A tryptophan sits in a helix near the end of this gammaproteobacterial glutaredoxin, beside a patch of isoleucines and a leucine. Close by lie an exposed aspartate and a stretch carrying glutamates and a proline. This mixed surface is the site for our binder, an antibody Fv.

Target sequence: MPRYILDESKIHPRIQSTVENSFREVVEEVISMVEKEPVVVIGMAGNPNCKRACKILDKQKKAYRYVEYGSYLKEWRKRNALKMWTGWKTFPMVFIDGILIGGAEDLKKWGQGE

Starting heavy and light chains: VH: EVQLQESGPSLVKPSQTLSLTCSVTGDSNNFVLWNWIRKFPGNKLEYMGYIIFGEYTRYNPSLESRISITRDTSKNQYYLQLNSVTTEDTATYFCARQDVFTLDMYWGQGTTLTVSS VL: QAVVTQESALTTSPGETVTLTCRSSTGPEALRNYLNWVQEKPDHLFTGLIGGTSNRVPGVPARFSGSLIGDKAALTITGAQTEDEAIYFCALLYNRLWVFGGGTKLTVL

Backbone model:
């Protein structure tokens, strides 16, 4: 069952442009990145789980792309747009082969499974 | 310790479907791409495509209309299907295990397939 | 659309250092992290040597190393041995698919 997303037909025309364009460029930037790079980690400064995800990858000498969108109080609107796009409400967001697998704990579990 | 062995017919007629199996034994990691690669007579390699997480695939655009890569989780096997073959599909076919992070690639032994009437 | 180009043949002698190169029509950016080297010996015996441009695959002899030289990826064999006579392919990961070069036939005399 897919997650709930409000149908475009239920958004009043007067505000449709505002909704469509709110931080659209941030989402488009990440979409392009995850399409091009095998491993992408989207994070934020000062987040322990973002550090943990990077440590897991660094320990295995893995090539990956890491991008930060602000810190706790900075750029929260950009991070909110990314959460609304993905449905994943915490950082990091770990993408492998363009596929969101979750955060640091999920990365750890997948690495331990095989 | 991880072993890969390709198997399938050595001869297929034009217009038929080629079906090959990659049998995997030993430990395997979930962060592994299972690739298919073929080598033509004359030393030319062509990358065919991969499967990851048992269901996500990406194919060489030149083959996209004819190729399918699938997995049977119960048998730890990966399959290559190539439809509507011609004599130009004559090659040695390899499966290869690729670590997503290091990009290290471990090749199978290969299986030679001839397409001929 | 990527085209990956290698020398067609090189000759060296035992004990010498030889460098094979690999260039991409897409430019050098992808070569920094996404170039593999693989060795083919007789009877279709393929062995991955280098992953991610510079990382030696576990079990590969230390005389093999991967690097960037200018705008090219390079495989260097320091102190070549007679058993290194083989065909060497580079492979570039581009848009999540591998693009192979034409291979370099290395002769060790």
């Amino acid at each position: 069952m897919p997650r709930y997303i409000l149908d475009e037909s239920k958004i009043h025309p007067r505000i449709q442009s505002t909704v469509e364009n709110s931080f659209r460029e941030v989402v488009e930037e990440v979409i392009s990145m995850v399409e091009k790079e095998p491993v992408v980690v989207i994070g934020m400064a000062g987040n322990p789980n973002c550090k943990r995800a990077c440590k897991i990858l660094d320990k295995q000498k893995k090539a990956y792309r890491y991008v930060e969108y602000g810190s706790y109080l900075k750029e929260w609107r950009k991070r909110n747009a990314l959460k609304m796009w993905t449905g994943w409400k915490t950082f990091p967001m770990v993408f492998i082969d363009g596929i969101l697998i979750g955060g640091a704990e999920d990365l750890k579990k997948w690495g331990q499974g095989e | 310790e991880v072993q890969l062995q390709e198997s399938g017919p050595s001869l297929v007629k034009p217009s038929q479907t080629l079906s090959l199996t990659c049998s995997v034994t030993g430990d395997s990691n979930n962060f592994v791409l299972w690739n298919w690669i073929r080598k033509f007579p004359g030393n030319k390699l062509e990358y065919m495509g991969y499967i990851i997480f048992g269901e996500y695939t990406r194919y060489n655009p030149s083959l996209e209309s004819r190729i399918s890569i699938t997995r049977d989780t119960s048998k730890n096997q990966y399959y290559l299907q190539l439809n509507s073959v011609t004599t130009e599909d004559t090659a040695t076919y390899f499966c290869a295990r690729q670590d997503v992070f290091t990009l290290d690639m471990y090749w199978g032994q290969g299986t030679t397939l001839t397409v001929s009437s | 659309q990527a085209v990956v180009t290698q020398e067609s043949a090189l000759t060296t002698s035992p004990g010498e250092t030889v460098t094979l190169t690999c260039r991409s029509s897409t430019g050098p950016e992808a070569l920094r992290n996404y170039l593999n080297w693989v060795q083919e010996k007789p009877d279709h015996l393929f062995t991955g040597l280098i992953g991610g441009t510079s990382n030696r695959v576990p079990g590969v002899p230390a005389r093999f190393s991967g690097s960037l030289i200018g705008d090219k990826a390079a495989l260097t064999i320091t102190g070549a041995q007679t058993e290194d006579e083989a065909i060497y392919f580079c492979a570039l990961l581009y848009n999540r698919l591998w693009v192979f070069g034409g291979g370099t036939k290395l002769t060790v005399l």

Every structure and binding effect described here is computed, and none has been measured. Residues are numbered sequentially along each chain, not by an antibody scheme. Binder residues are marked heavy or light, and the others belong to the target. Each trial makes one or more swaps in the working design, the best so far, and is compared with it.

## Trial 1: heavy 30 and 31

What do heavy N30D and F31W do together in CDR-H1?

Result: The pair is predicted to be neutral, and neither swap is kept. Heavy Asp30 rests against the target's Trp110 as the asparagine does. Heavy Trp31 covers the same hydrophobic patch as the phenylalanine (Ile96, Ile101, Leu107, Trp110 and Gly111) and adds a hydrogen bond to the Trp110 backbone. Elsewhere, some packing is gained while polar links to Asp97 are lost, so the changes may cancel.

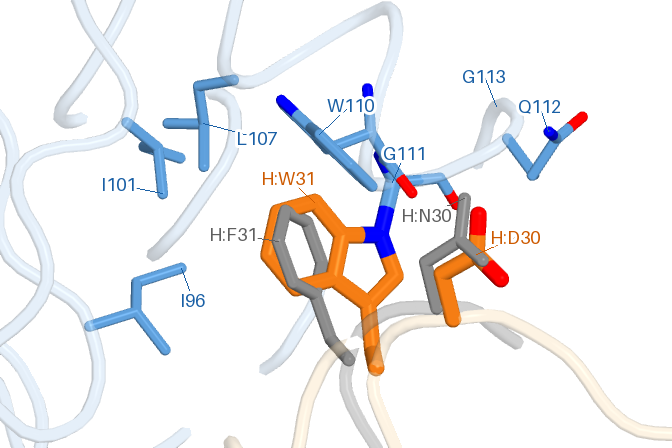
Heavy N30D and F31W near Ile96, Ile101, Leu107 and Trp110, with old side chains in gray, new ones in orange and target residues in blue. Throughout, dashed lines are the polar contacts of just the one model drawn; the description keeps to bonds found in a majority of the models.

## Trial 2: heavy 58

How does heavy R58Q, in CDR-H2, fare?

Result: It ranks about the same, so the arginine stays. Heavy Arg58 forms a salt bridge with Glu35, whereas glutamine makes no lasting contact. The bridge seems to be worth little in this design, as is common when water competes for both charges.

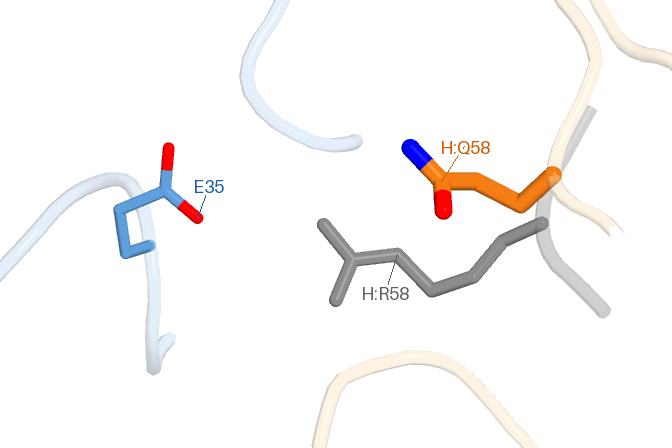
Heavy R58Q beside the target's Glu35.

## Trial 3: heavy 50

What happens with heavy Y50H, also in CDR-H2?

Result: The design ranks far higher and becomes the working design. Both tyrosine and histidine touch Asp97 and hydrogen bond to it, so the local contacts do not explain the gain. The shorter histidine may let the antibody settle differently, since new packing appears in the light chain: light Asn33 with Ala63, light Leu93 with Pro38, and light Arg96 with Glu37.

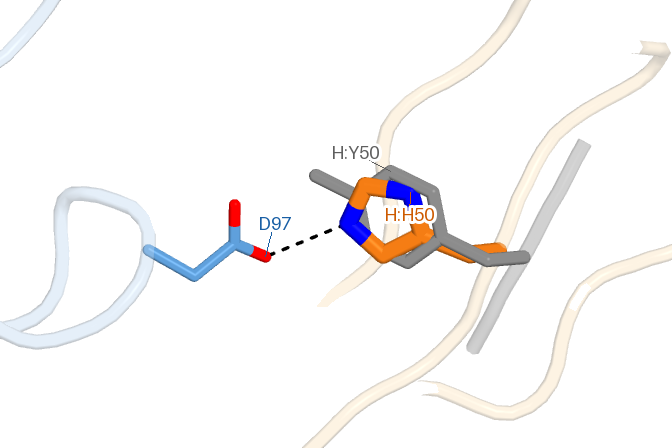
Heavy Y50H beside the target's Asp97.

## Trial 4: light 96

What is the effect of light R96L in CDR-L3?

Result: The swap is predicted to be beneficial and is carried forward. Light Arg96 makes salt bridges with Glu35 and Asp97 and hydrogen bonds to the target's backbone. Leucine gives these up but still lies against Glu35, Lys36, Glu37, Pro38 and Asp97. Meanwhile, heavy Arg58 gains a salt bridge, a backbone hydrogen bond and packing with Asp97. Plausibly, leucine fills the space without the cost of burying a charge, while another arginine takes over the aspartate.

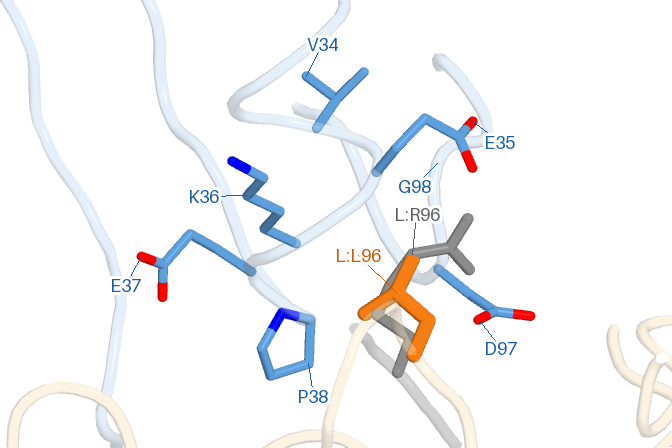
Light R96L among the target's Glu35, Lys36, Glu37, Pro38 and Asp97.

## Trial 5: light 95

What about light N95R, one position earlier?

Result: The ranking is essentially unchanged, and the swap is dropped. Light Asn95 only grazes Glu35 and Lys36, and arginine only grazes Glu35. The new positive charge is near an acid but forms no steady salt bridge.

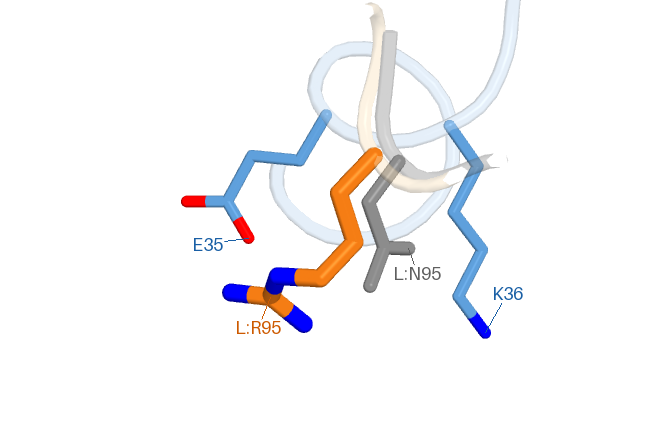
Light N95R near the target's Glu35 and Lys36.

## Trial 6: heavy 29

How does the design respond to heavy N29L in CDR-H1?

Result: The predicted effect is neutral, so the asparagine remains. Heavy Asn29 has no persistent contact, and leucine merely brushes Gly113 and Glu114 at the target's tail. There is probably little here for a hydrophobic side chain to bury itself against.

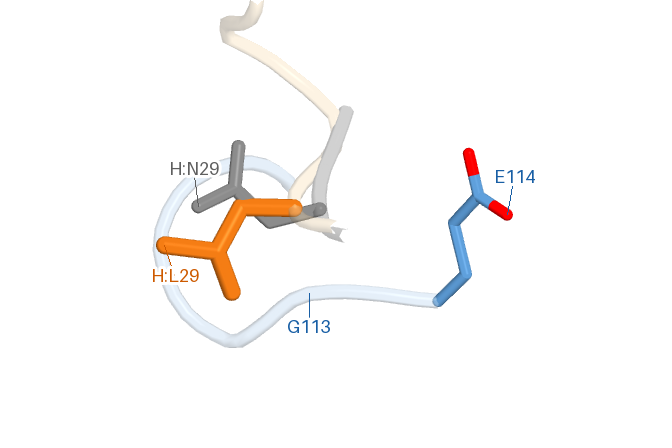
Heavy N29L near the target's Gly113 and Glu114.

## Trial 7: heavy 53 and 102

What comes of pairing heavy F53I in CDR-H2 with heavy T102K in CDR-H3?

Result: This is expected to be a much weaker binder and is set aside. Heavy Phe53 spans Ile96, Ile99, Ile101 and Trp110, but isoleucine reaches only Trp110. Heavy Asn30 also loses its packing with Trp110, and heavy Ile52 with Asp97. Heavy Thr102 scarcely meets Lys62, and the lysine replacing it stays marginal, near Gln60 and the like-charged Lys62. Lost hydrophobic coverage is a likely cause, though the pair cannot separate the two swaps.

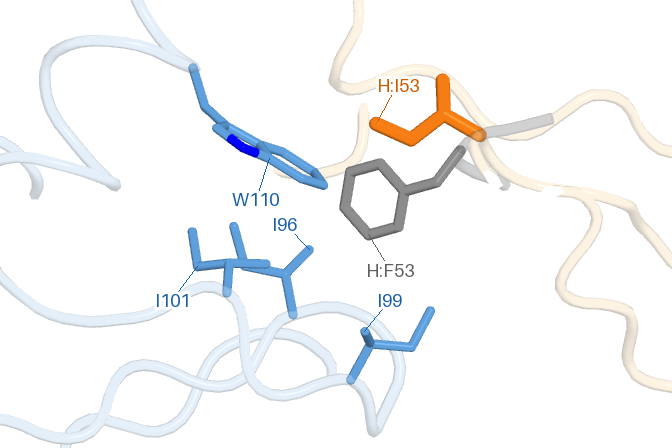
Heavy F53I against the target's Ile96, Ile99, Ile101 and Trp110.

## Trial 8: light 33 and 34

What do light N33H and Y34L do together in CDR-L1?

Result: The pair ranks higher, and both swaps join the working design. Before, light Tyr34 hydrogen bonds to Glu37 and touches both Glu37 and Pro38, while light Asn33 has no steady partner. Afterward, light His33 takes on the bond and packing with Glu37, and light Leu34 stays on Pro38. Heavy Val100 also gains contact with Val39, and heavy Leu103 with Pro38. Dividing the polar and nonpolar jobs may give a closer fit, but the credit belongs to the pair.

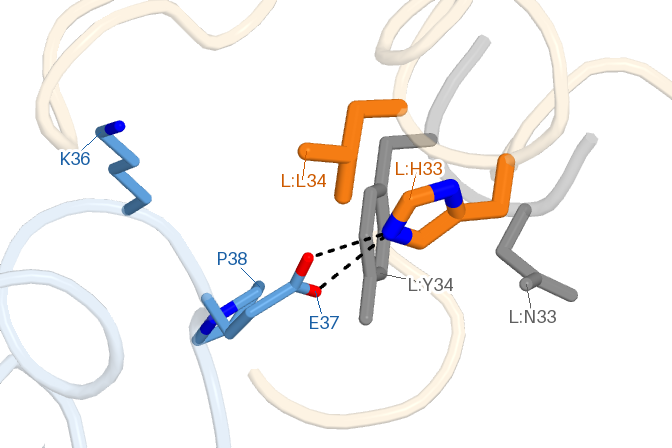
Light N33H and Y34L beside the target's Glu37 and Pro38.

## Trial 9: heavy 50 again

What if heavy H50Y restores the original tyrosine?

Result: The reversal is predicted to be deleterious, so histidine stays. Tyrosine touches Asp97 but, in this setting, lacks histidine's hydrogen bond. Heavy Ile52 and Arg58 lose their packing with Asp97, and heavy Phe31 with Ile96. Histidine has now outranked tyrosine in two backgrounds, which suggests that the smaller ring fits better beside the aspartate.

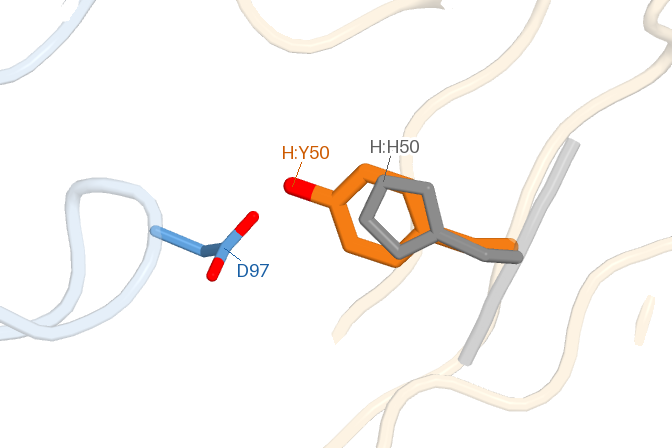
Heavy H50Y next to the target's Asp97.

## Trial 10: light 96 again

How does light L96E compare with the working design?

Result: It ranks far lower and is discarded. Of the surface that light Leu96 covers, from Glu35 through Pro38 and across to Asp97, glutamate keeps only Glu35. Heavy Arg58 loses its bridge to Glu35 and its packing with Asp97. A negative charge among the target's acids is probably repelled, and may also draw the arginine away.

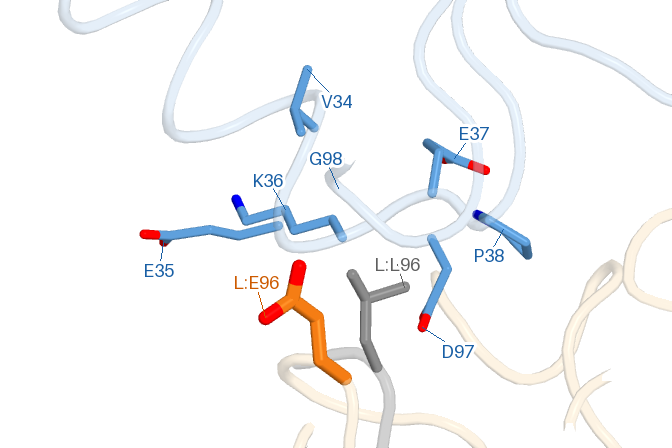
Light L96E among the target's Glu35, Glu37, Pro38 and Asp97.

## Trial 11: a ring at light 96

And what about light L96Y?

Result: Tyrosine is expected to give a weaker binder, so leucine is retained. The ring touches Val34, Glu35, Asp97 and Gly98, leaving leucine's contacts with Lys36, Glu37 and Pro38 behind. The bridge from heavy Arg58 to Glu35 goes too. With arginine, glutamate and tyrosine all ranking below leucine, this spot seems to suit an uncharged side chain of moderate size.

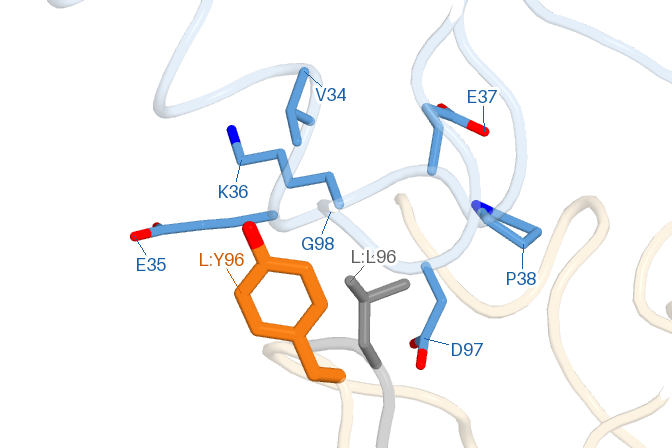
Light L96Y near the target's Val34, Glu35, Asp97 and Gly98.

## Trial 12: heavy 33 and 56

What follows from heavy L33P in CDR-H1 plus heavy Y56H in CDR-H2?

Result: The combination is predicted to be strongly deleterious and is not kept. Heavy Leu33 rests on Asp97, a contact proline does not hold. Heavy His56 touches Ile99 just as the tyrosine does. Heavy Asn30 loses its packing and backbone hydrogen bond with Trp110, and heavy Phe31 slips off Ile96. Proline restricts the backbone and could be distorting CDR-H1, although neither swap is tested alone.

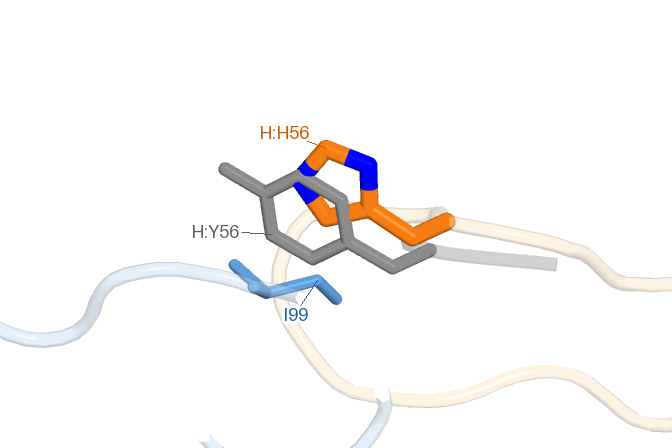
Heavy Y56H beside the target's Ile99.

## Trial 13: heavy 53 alone

What does heavy F53I do by itself?

Result: It ranks lower, and phenylalanine stays. Isoleucine again holds Trp110 but misses Ile96, Ile99 and Ile101. Neighbors loosen as well: heavy Asn30 loses its bond to the Trp110 backbone, heavy Phe31 leaves Ile101, and heavy Leu33 leaves Asp97. Hydrophobicity alone seems insufficient without the ring's reach. The drop is smaller than in trial 7, but the working design has since changed, so the difference cannot be pinned on heavy T102K.

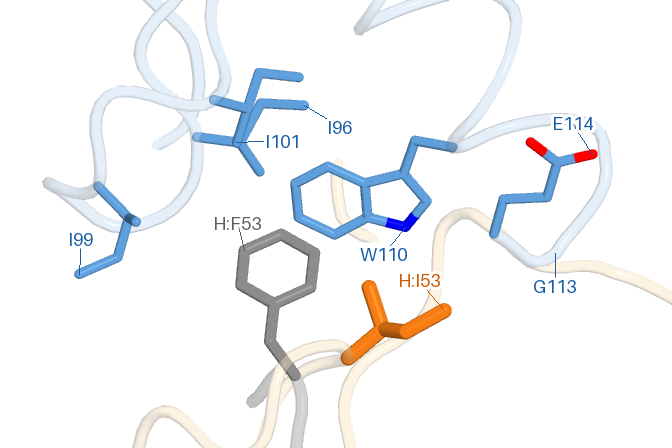
Heavy F53I with the target's Ile96, Ile99, Ile101 and Trp110.

## Trial 14: heavy 103

How does heavy L103Y fare in CDR-H3?

Result: A weaker binder is predicted, so the swap is left out. Leucine and tyrosine both sit against Pro38, and the contacts offer no explanation. The larger ring may crowd a proline already flanked by light Leu34 and Leu93.

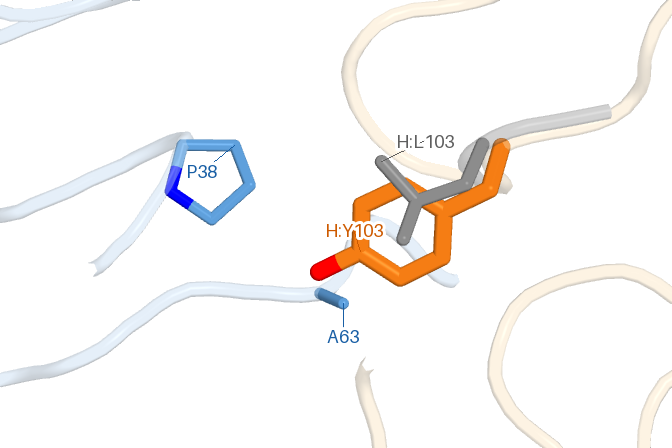
Heavy L103Y near the target's Pro38 and Ala63.

## Trial 15: threonine at heavy 53

What is the effect of heavy F53T?

Result: The design ranks far lower, and the working design stands. Threonine touches Trp110 and hydrogen bonds to it, and heavy Ile52 gains contact there too. However, phenylalanine's contacts with Ile96, Ile99 and Ile101 vanish. So do the links from heavy Asn30 to the Trp110 backbone, heavy Phe31 to Ile101, and heavy Arg58 to Glu35. A new hydrogen bond apparently cannot repay the loss of so much nonpolar contact.

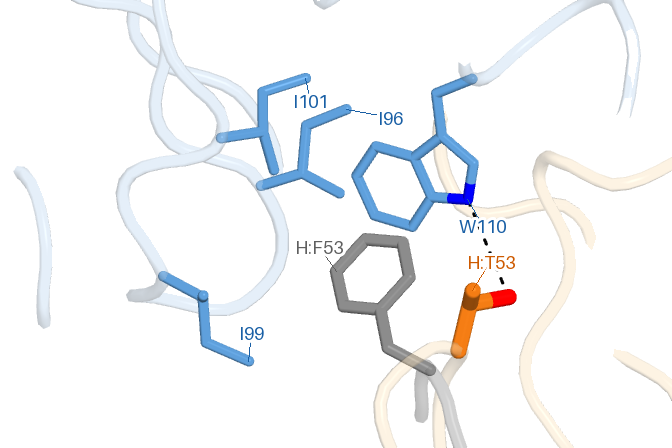
Heavy F53T facing the target's Ile96, Ile99, Ile101 and Trp110.

## Trial 16: heavy 52 and light 93

What happens when heavy I52S in CDR-H2 accompanies light L93F in CDR-L3?

Result: Together they are expected to weaken binding greatly, and both are dropped. Heavy Ile52 presses against Asp97, while serine only skims Asp97 and Ile99. Light Phe93 keeps leucine's contact with Pro38, and heavy Val100 loses Val39. A gap beside the aspartate, crowding at the proline, or both could be responsible.

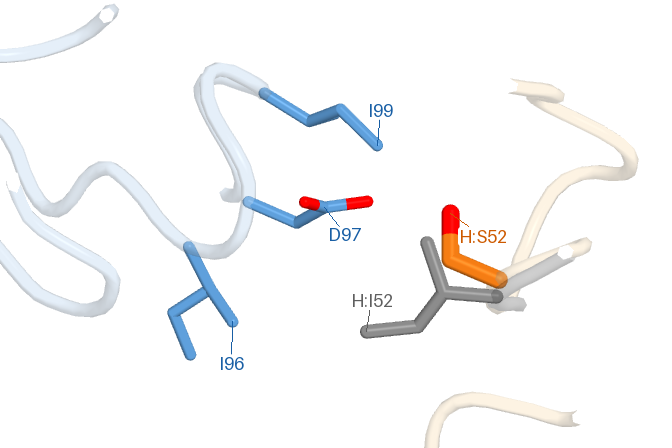
Heavy I52S near the target's Ile96, Asp97 and Ile99.

## Trial 17: heavy 101 and light 34

How do heavy F101I in CDR-H3 and light L34H in CDR-L1 work out?

Result: The pair ranks far lower and is not adopted. Heavy Phe101 lies against Val39, Leu57 and Lys62. Isoleucine keeps Leu57 and Lys62 and picks up Gln60, but loses Val39, as does heavy Val100. Light His34 retains leucine's contact with Pro38 and takes over the bond and packing with Glu37 from light His33, which now touches Ala63. The hydrogen bond thus only changes hands while Val39 is uncovered. That may explain the drop, but either swap could contribute.

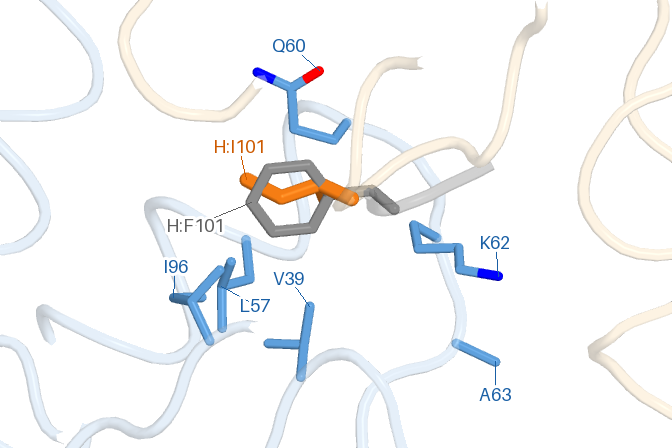
Heavy F101I among the target's Val39, Leu57, Gln60 and Lys62.

## Trial 18: light 34 alone

What does light L34T do?

Result: It is predicted to be deleterious, so leucine remains. Threonine still touches Pro38, but neighboring light His33 loses its hydrogen bond and packing with Glu37. Histidine at light 34 comes with the same loss, which suggests that leucine helps hold light His33 in position.

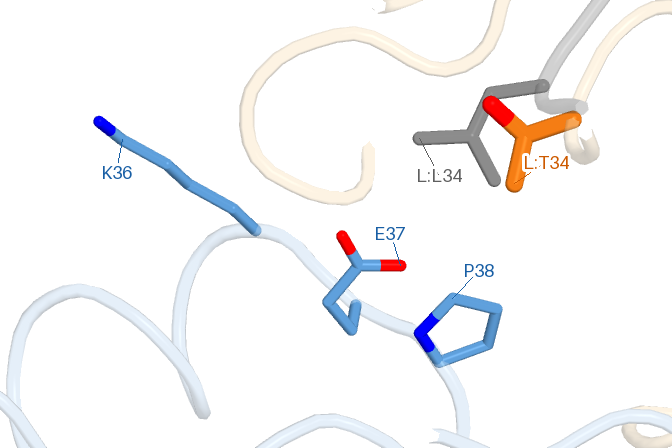
Light L34T near the target's Lys36, Glu37 and Pro38.

## What this target wants

The best design is the one reached in trial 8, carrying heavy Y50H and light N33H, Y34L and R96L. It ranks far higher than the start, and its interface is predicted with confidence.

Final heavy and light chains: VH: EVQLQESGPSLVKPSQTLSLTCSVTGDSNNFVLWNWIRKFPGNKLEYMGHIIFGEYTRYNPSLESRISITRDTSKNQYYLQLNSVTTEDTATYFCARQDVFTLDMYWGQGTTLTVSS VL: QAVVTQESALTTSPGETVTLTCRSSTGPEALRHLLNWVQEKPDHLFTGLIGGTSNRVPGVPARFSGSLIGDKAALTITGAQTEDEAIYFCALLYNLLWVFGGGTKLTVL

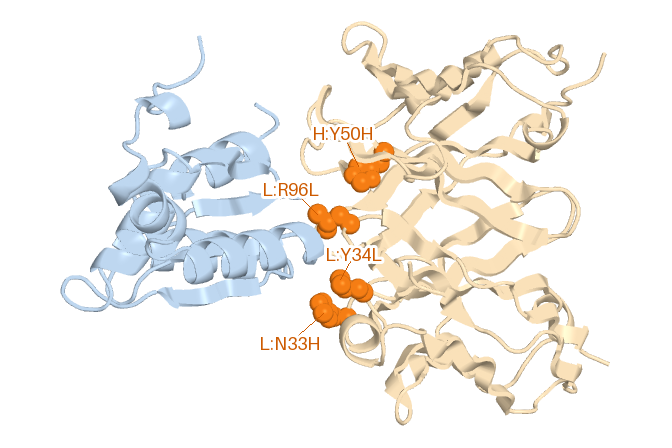
The whole final complex, with the target in pale blue, the binder in pale orange and side chains that differ from the start as orange spheres.

On the hydrophobic patch around Trp110, the predictions favor broad aromatic side chains. Heavy Phe31 and Phe53 cover it, and both smaller replacements at heavy 53 rank lower. Heavy Phe101 covers Val39 and Leu57, though its replacement is tested only in a pair.

At Asp97, they favor a compact hydrogen bonding ring, heavy His50, with heavy Leu33 and Ile52 packed around it and heavy Arg58 supplying the countercharge. Along Glu35 to Pro38, they favor leucines at light 34, light 96 and heavy 103, with light His33 bonding to Glu37.

The predictions argue against a charge at light 96, especially a negative one, against tyrosine at heavy 50, heavy 103 or light 96, and against shrinking heavy 53 or light 34. The swaps tried at the fringe, heavy 29 and light 95, change little. Across this site, close packing appears to count for more than additional salt bridges or hydrogen bonds.